The binder covers a glutamate-rich surface on a NUDIX domain-containing protein from Alphaproteobacteria. An acidic helix lies beside strands rich in glycine, and the surrounding loops add more acidic side chains, some arginines and an isoleucine.

Target sequence: MSAPLPAEGPEAEAFAPMGDWSSPGARRGAAVLIHDAAGRVLMQLRDDIDTVAARGQWCLFGGGVEPGESLLEAALRELEEETGLTPPAAGLTPFLRAVSTAPARTRLYVYRLARAVDPAAIRLGEGAGFALLTPAQVARYEIVPFQRPILEHHFANPG

The binder is a nanobody (VHH), numbered sequentially along its chain rather than by an antibody scheme.

Starting sequence: EVQLVESGGGLVQAGGSLRLFCAASGFMISRLRTAWLRQAPGKRREWVAYIRRRSRTRYADSVRDRFTISRDNAKNTVSLQMNSLKPEDTAIYFCAALKRWAGDRLNDDDQYSHWGQGTQVTVSS

Computed backbone of the complex, before any changes:
């Protein structure tokens, strides 16, 4: 039997829950799944200072929500900091929320953004690199484990 | 290997000013999200300020408008300008690198991946 979803505000409730929500942690993260007309998704290859065990894995751009930030504010701030992209807020639509499998059980809220990405416009702020990955590449590459179901759901429901 | 080393601590009279420095080696400071924390004798460590990419900064309420955090990419350093110092600012000050998902419990040590050894600031009356 699954536990009921914890009560959250209207912003968080716009995200469809995915996975096990029986024991979510206190921390919140926001991320953006950017996908283009060819069905590719923009992803970051991790090499950052604090995730040595996750080096060589691909992840969505995103990061922690700060006190006093909305989910949308955090998503836009992290996207700008990590890529230099500053899309209009109206282009981000709530997609899924999931709980990380790491011990902190961080609650991740994923927006979707459909847009063309010019690789020359990316100013990578963190990570070893970035790429627009096809669904076949996502299936082959090492993805941060709890994010893989999110990407699979996107490919099954591209909107 | 990534290292953070603080300097600039010392003894200063109340009302005075002091500037702390955090030098990074083994990693570019421009790629770090760097914070200052402090620990007074017998107290828990508390967050003071941080600086993120593109110069976004935040401050604890107790130091807002008195302290300024800044980054010098050419020298690979972060600094903390401390003005209008009070005896309650007396502490060991630590430079630390924030983890990617940090941002909601800045006083907790698990928000940080790397730490300096600390520098003592003493504010006398």
């Amino acid at each position: 039997m699954s536990a009921p979803l914890p009560a959250e505000g209207p912003e968080a409730e716009a995200f469809a829950p995915m996975g096990d929500w029986s024991s979510p942690g206190a921390r919140r993260g926001a991320a953006v799944l950017i996908h283009d007309a060819a069905g590719r998704v923009l992803m970051q290859l991790r090499d950052d200072i604090d995730t040595v065990a996750a080096r060589g894995q691909w992840c969505l751009f995103g990061g922690g929500v700060e006190p006093g930030e909305s989910l949308l504010e955090a998503a836009l701030r992290e996207l700008e900091e990590e890529t230099g992209l500053t899309p209009p807020a109206a282009g981000l639509t709530p997609f899924l929320r999931a709980v990380s499998t790491a011990p902190a059980r961080t609650r991740l809220y994923v927006y979707r953004l459909a847009r063309a990405v010019d690789p020359a416009a990316i100013r990578l702020g963190e990570g070893a690199g970035f790429a627009l990955l096809t669904p076949a590449q996502v299936a082959r590459y090492e993805i941060v484990p709890f994010q893989r179901p999110i990407l699979e759901h996107h490919f099954a429901n591209p909107g | 290997e990534v290292q953070l080393v603080e300097s600039g601590g010392g003894l200063v009279q109340a009302g005075g000013s002091l500037r702390l420095f955090c030098a990074a080696s083994g990693f570019m400071i421009s790629r770090l999200r760097t914070a200052w924390l402090r620990q007074a004798p017998g107290k828990r460590r508390e967050w003071v300020a941080y600086i993120r990419r593109r110069s976004r900064t935040r401050y604890a309420d107790s130091v807002r408008d008195r302290f300024t955090i800044s980054r010098d990419n050419a020298k690979n350093t972060v600094s903390l300008q401390m003005n209008s110092l009070k005896p309650e600012d007396t502490a060991i000050y630590f430079c630390a690198a924030l983890k990617r998902w940090a941002g909601d419990r800045l006083n907790d040590d698990d928000q940080y991946s790397h730490w300096g050894q600390g520098t003592q600031v003493t504010v006398s009356s």

At the start, the binder's CDR2 faces the acidic helix around target E78 and E81. CDR1 reaches both that helix and the target loop carrying D47 and I49, while CDR3 lies over the strands near target G62. All structures and binding effects described here come from computation, and none is measured. Each design makes one substitution in the baseline, the best binder up to that point, which is initially the starting sequence.

## Design 1: position 31

The substitution is R to A at position 31 in CDR1, where the arginine forms a salt bridge with target D47. Predicted binding is about the same, and the baseline keeps R31. The alanine makes no lasting contact, while binder Y50 and R52 settle against target E66 and binder D110 pairs with target R27. Either the original bridge contributes little or these contacts make up for it.

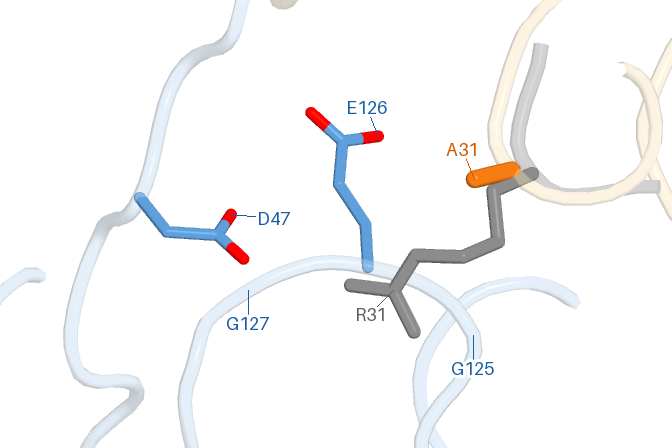
R to A at position 31, with the old side chain in gray, the new one in orange, and target D47, G125, E126 and G127 in blue. Dashes in these pictures mark polar contacts in a single prediction; the text follows the consensus of the predictions, so the two can differ.

## Design 2: position 32

L to Q at position 32 replaces a CDR1 leucine that rests against target I49. The design is predicted to bind worse, so L32 stays. Its pose is too uncertain to assign contacts, but a polar amide is probably a poorer partner for isoleucine than leucine is.

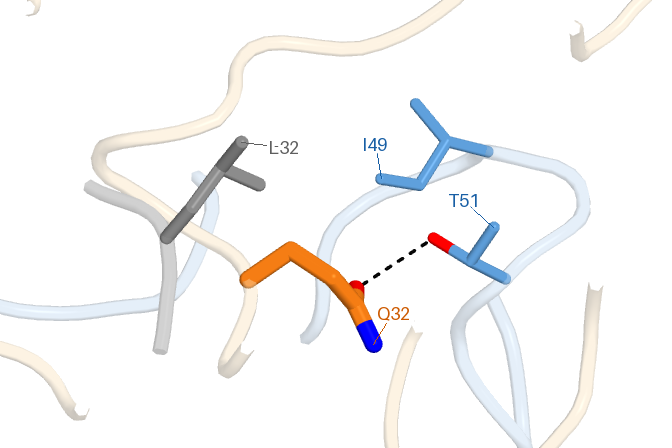
L to Q at position 32, beside target I49 and T51.

## Design 3: position 53

R to D at position 53 changes a CDR2 arginine that lies against target G125 and E126 and hydrogen bonds to the G125 backbone. The modelled interaction gets weaker, and the aspartate is dropped. No reliable pose emerges. A likely cause is repulsion between the new carboxylate and nearby target glutamates.

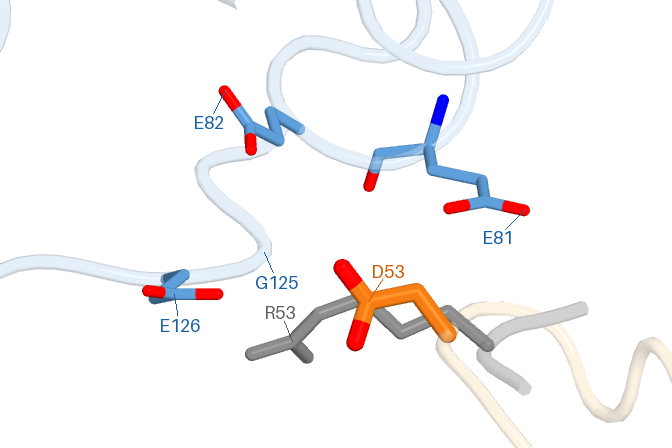
R to D at position 53, with target E81, E82, G125 and E126.

## Design 4: position 114

In CDR3, H to V at position 114 exchanges a histidine that touches target I49. This is computed to be unfavorable, and H114 remains. The valine's contacts cannot be assigned with confidence. Although hydrophobic, its short, branched side chain may fail to reach the surface that the ring covers.

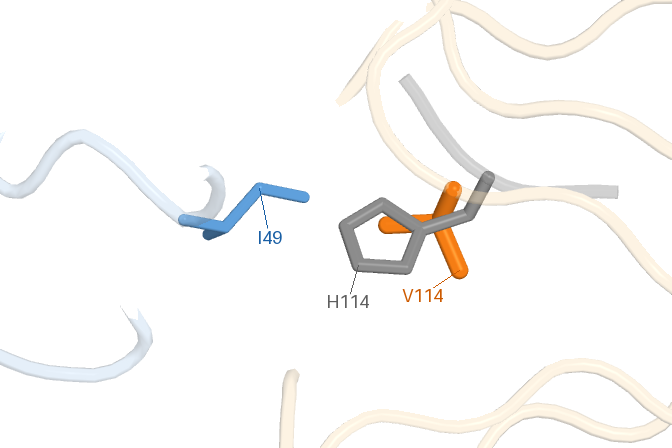
H to V at position 114, next to target I49.

## Design 5: position 33

R to E at position 33 alters the CDR1 arginine that forms salt bridges with target E78, E82 and E126. The substitution is predicted to impair binding and is not kept. The model settles on no dependable arrangement, but a glutamate would presumably be repelled by the acidic cluster that attracts arginine.

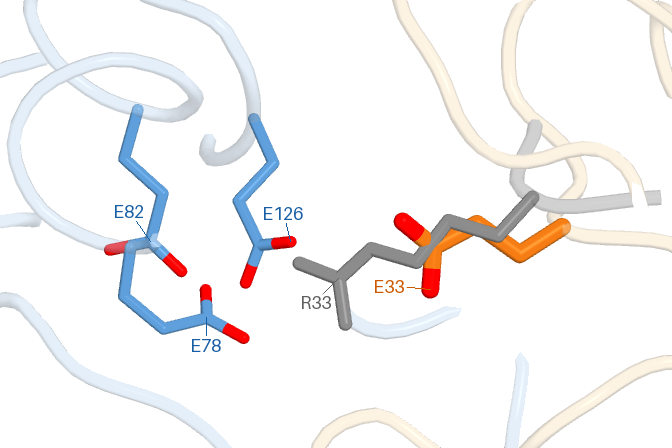
R to E at position 33, with target E78, E82 and E126.

## Design 6: position 103

G to R at position 103 adds a side chain where CDR3 only grazes target V65, E66 and P67. The design is predicted to bind worse, leaving G103 in place. With no trustworthy pose, the reason is tentative: arginine may lack room, or the loop may need a backbone shape that glycine adopts more easily.

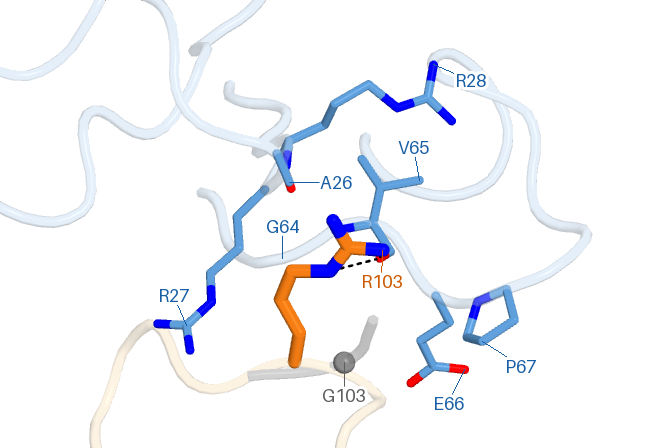
G to R at position 103, with target A26 to R28 and G64 to P67.

## Design 7: position 102

A to T at position 102 enlarges a CDR3 residue in marginal contact with target G64. The computed effect is roughly neutral, and the baseline retains A102. The pose is uncertain, so the result says little about how a threonine would fit.

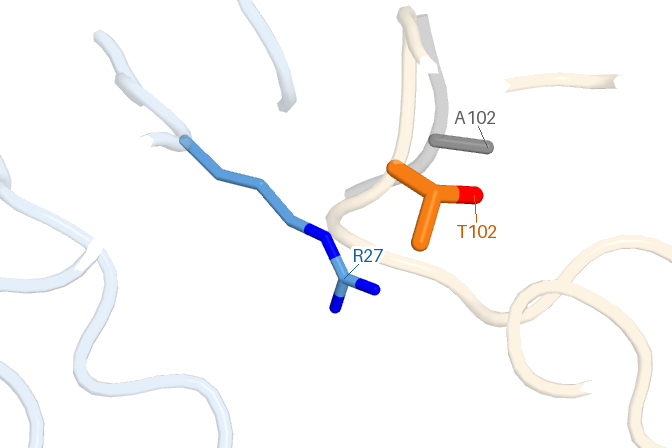
A to T at position 102, near target R27.

## Design 8: position 100

R to K at position 100 changes a CDR3 arginine that hydrogen bonds to target Q44 and the backbone of L60 and G62, while pressing against the like-charged R46. The modelled interaction gets stronger, and K100 enters the baseline.

The lysine keeps the contacts with Q44, R46 and G62, gives up the one with L60, and forms salt bridges with target E82 and E126. Binder Y50 also packs against target E66. The compact ammonium group probably reaches these carboxylates more readily than arginine's broad guanidinium does, putting the same charge to better use.

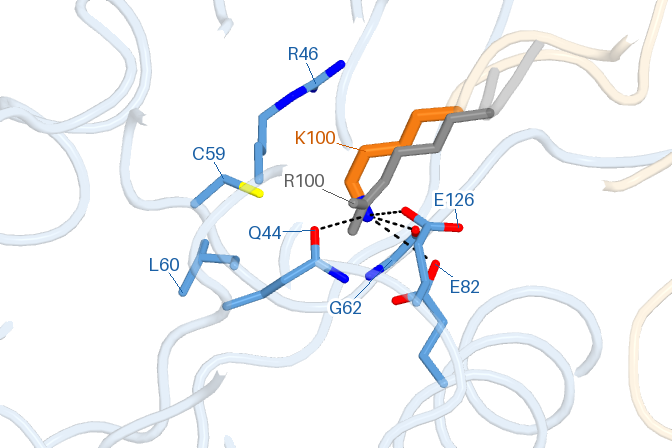
R to K at position 100, among target Q44, R46, L60, G62, E82 and E126.

## Design 9: position 54

R to E at position 54 reverses a charge in CDR2. The arginine forms a salt bridge with target E80 and hydrogen bonds to the backbone of E80 and R123, close to the positive charge of R123. The change is computed to be unfavorable, so R54 stays. The glutamate merely rests against target E81, while binder R33 loses its bridge to target E126 and binder R56 loses contact with E81. The helix's negative charge appears to matter more here than the nearby target arginine.

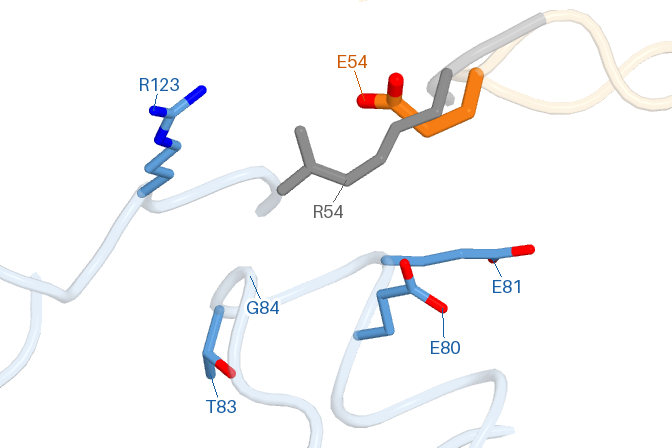
R to E at position 54, with target E80, E81 and R123.

## Design 10: position 58

R to G at position 58 removes a CDR2 side chain that pairs with target E66. This is predicted to impair binding, and R58 is retained. Glycine has no stable contact, and binder R56 shifts to E66, abandoning its packing and salt bridge with target E81. The cost may come from spreading fewer arginines over the same acidic patch, or from a more flexible backbone.

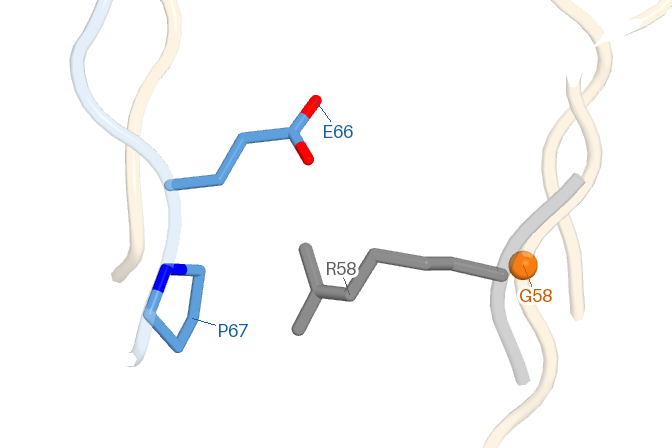
R to G at position 58, beside target E66 and P67.

## Design 11: position 33

R to H at position 33 puts a ring in place of the arginine that bridges target E78, E82 and E126. The modelled interaction gets much weaker, and the baseline keeps R33. No pose is reliable enough to read. Histidine is shorter and mostly uncharged, so this result and the glutamate result together suggest that the cluster needs a positive charge with long reach.

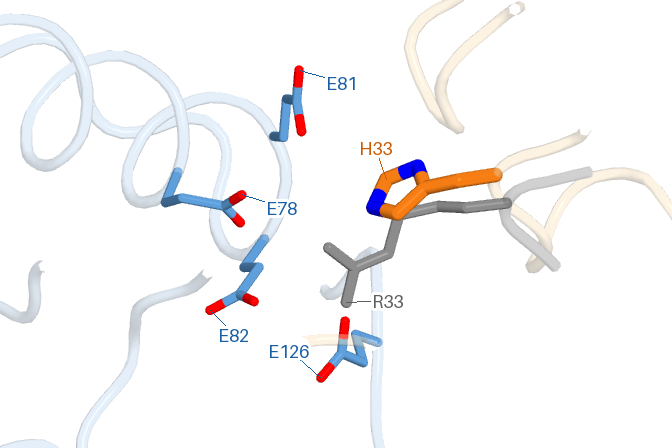
R to H at position 33, with target E78, E81, E82 and E126.

## Design 12: position 110

D to S at position 110 replaces a CDR3 aspartate that holds target R27 through a salt bridge and a backbone hydrogen bond. Predicted binding hardly changes, and D110 stays. The serine only brushes R27. Binder D104 trades a backbone hydrogen bond with target V65 for packing against P67, and binder H114 meets target D50. These adjustments may offset the lost bridge.

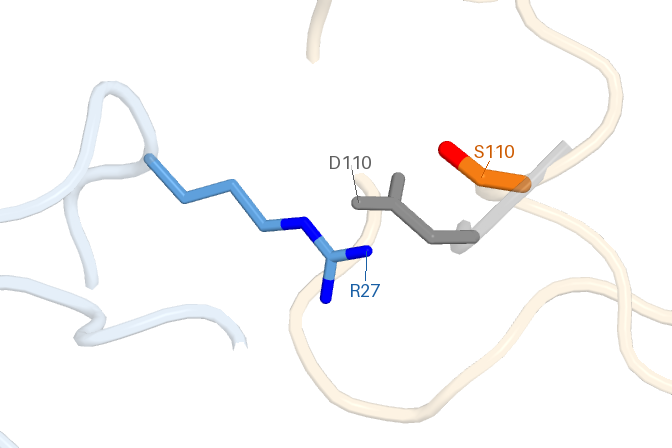
D to S at position 110, next to target R27.

## Design 13: position 53

R to Q at position 53 changes an arginine that, in the current baseline, lies against target G125 and E126, hydrogen bonds to the G125 backbone and forms a salt bridge with E126. The design is predicted to bind better, and Q53 joins K100 in the baseline.

Glutamine preserves the hydrogen bond and fits against target E81 and G125, while binder K100 gains a backbone-to-backbone hydrogen bond with target G64. Since binder R33 and K100 already pair with E126, another positive charge may be surplus. A neutral amide could ease that crowding without the repulsion expected of aspartate.

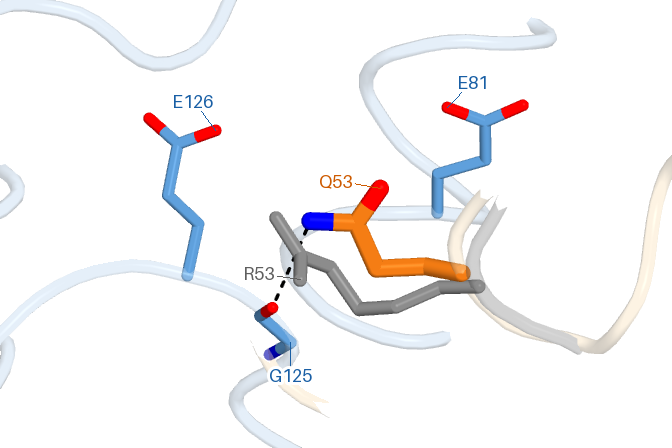
R to Q at position 53, with target E81, G125 and E126.

## Design 14: position 111

Q to A at position 111 shortens a CDR3 residue that has only glancing contact with target R27. The substitution is computed to be strongly favorable, and A111 is carried forward with Q53 and K100.

The alanine is no more engaged than the glutamine, so its own contacts do not explain the result. Elsewhere, binder D104 gains a salt bridge with target R27, and the backbones of binder D104 and R105 hydrogen bond to the same residue. The smaller side chain may let CDR3 settle more closely around R27.

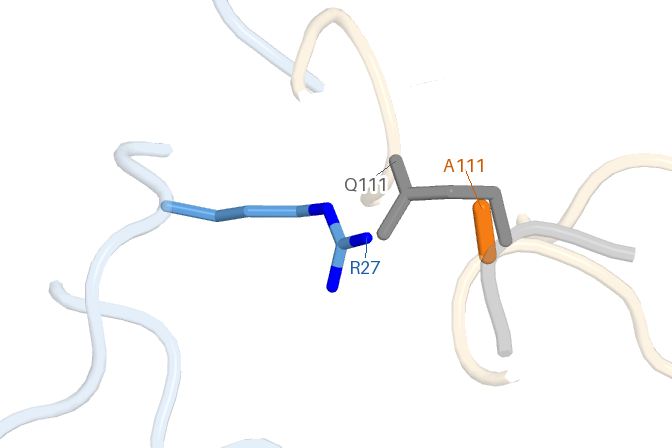
Q to A at position 111, near target R27.

## Design 15: position 100

K to Y at position 100 exchanges the lysine that bridges target E82 and E126, hydrogen bonds to the backbone of G62 and G64, and lies against R46. The design is predicted to bind far worse, so K100 remains. Tyrosine packs against target R46, V52 and E126 and hydrogen bonds to D47, but the lysine's salt bridges and backbone bonds are gone. Binder D104 also loses its bonds to target R27, and binder R105 leaves target A26. A bulky neutral ring probably leaves the carboxylates unsatisfied and displaces the loop.

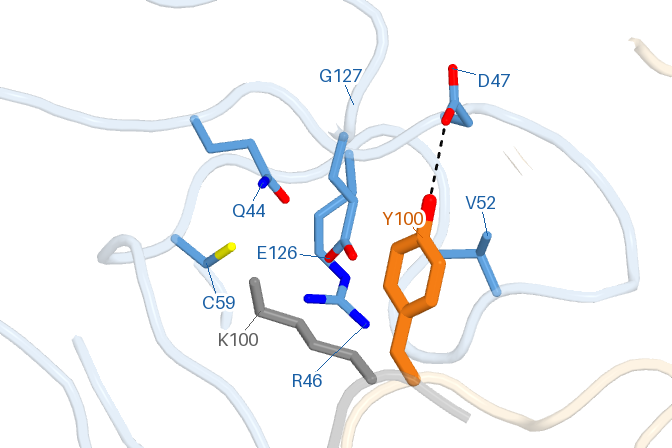
K to Y at position 100, among target Q44, R46, D47, V52 and E126.

## Design 16: position 101

W to L at position 101 changes the CDR3 tryptophan that covers target G29, G62, G63 and L108. The modelled interaction is about as strong as before, and the baseline keeps W101. Leucine lies against target G63 and T106, while binder K100 gains a hydrogen bond to target Q44 and stops packing against R46. A smaller hydrophobic side chain seems able to cover enough of this patch.

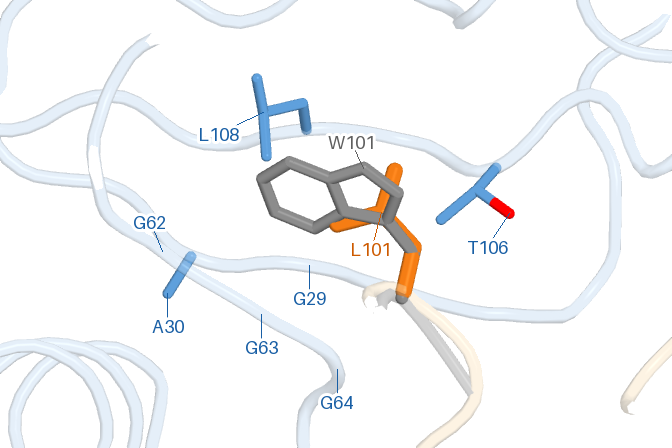
W to L at position 101, with target G29, G62, G63, T106 and L108.

## Design 17: position 101

W to S at position 101 replaces the same tryptophan, on target G29, G62, G63 and L108, with a small polar residue. This is predicted to impair binding greatly and is not kept. Serine only skims target R27 and G64. Binder D104 loses its bonds to R27, and new contacts, including a salt bridge from binder D108 to R27, do not appear to compensate. Given that leucine is tolerated, the likely problem is the loss of nonpolar bulk over the glycine-rich strands.

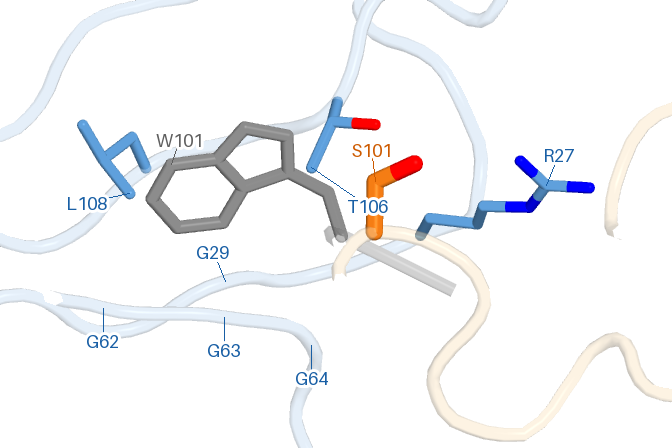
W to S at position 101, with target R27, G29, G62 to G64 and L108.

## The best design and what the target favors

The best design of the series combines R to Q at position 53, R to K at position 100 and Q to A at position 111. It is predicted to bind far better than the start, and its interface is modelled with confidence.

Final sequence: EVQLVESGGGLVQAGGSLRLFCAASGFMISRLRTAWLRQAPGKRREWVAYIRQRSRTRYADSVRDRFTISRDNAKNTVSLQMNSLKPEDTAIYFCAALKKWAGDRLNDDDAYSHWGQGTQVTVSS

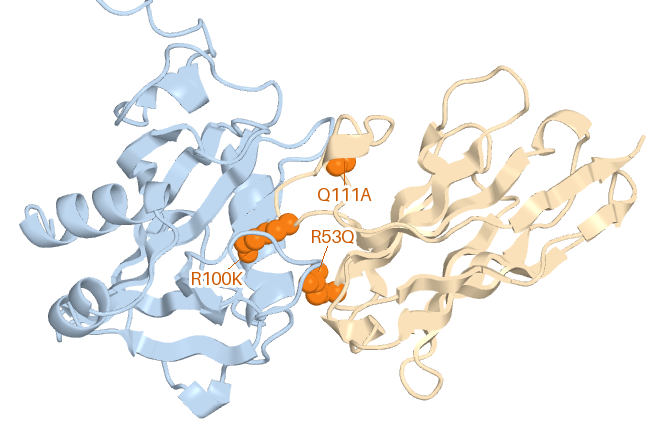
The final complex, with the target in pale blue, the binder in pale orange and the side chains that differ from the start as orange spheres.

The predictions favor well-placed positive charge against the target's glutamates. Binder R33 and K100 are central, both reaching target E82 and E126, and lysine suits position 100 better than arginine or tyrosine. Arginine is also preferred to the alternatives tried at binder positions 54 and 58, although R58 has no steady contact in the final model. Binder R52 and R56 form further salt bridges but are untested. At position 53, a neutral hydrogen-bonding glutamine is favored over both arginine and aspartate.

Away from the glutamates, the predictions favor a sizeable hydrophobic residue at binder position 101, either tryptophan or leucine, and a small alanine at 111, which may help CDR3 engage target R27. They also support keeping binder L32, G103 and H114, though the structural reasons are uncertain. Positions 31, 102 and 110 tolerate the substitutions tried without gaining from them. The changes to avoid are acidic residues at binder positions 33, 53 and 54, loss of the positive charge at 33 or 100, and a small polar side chain at 101.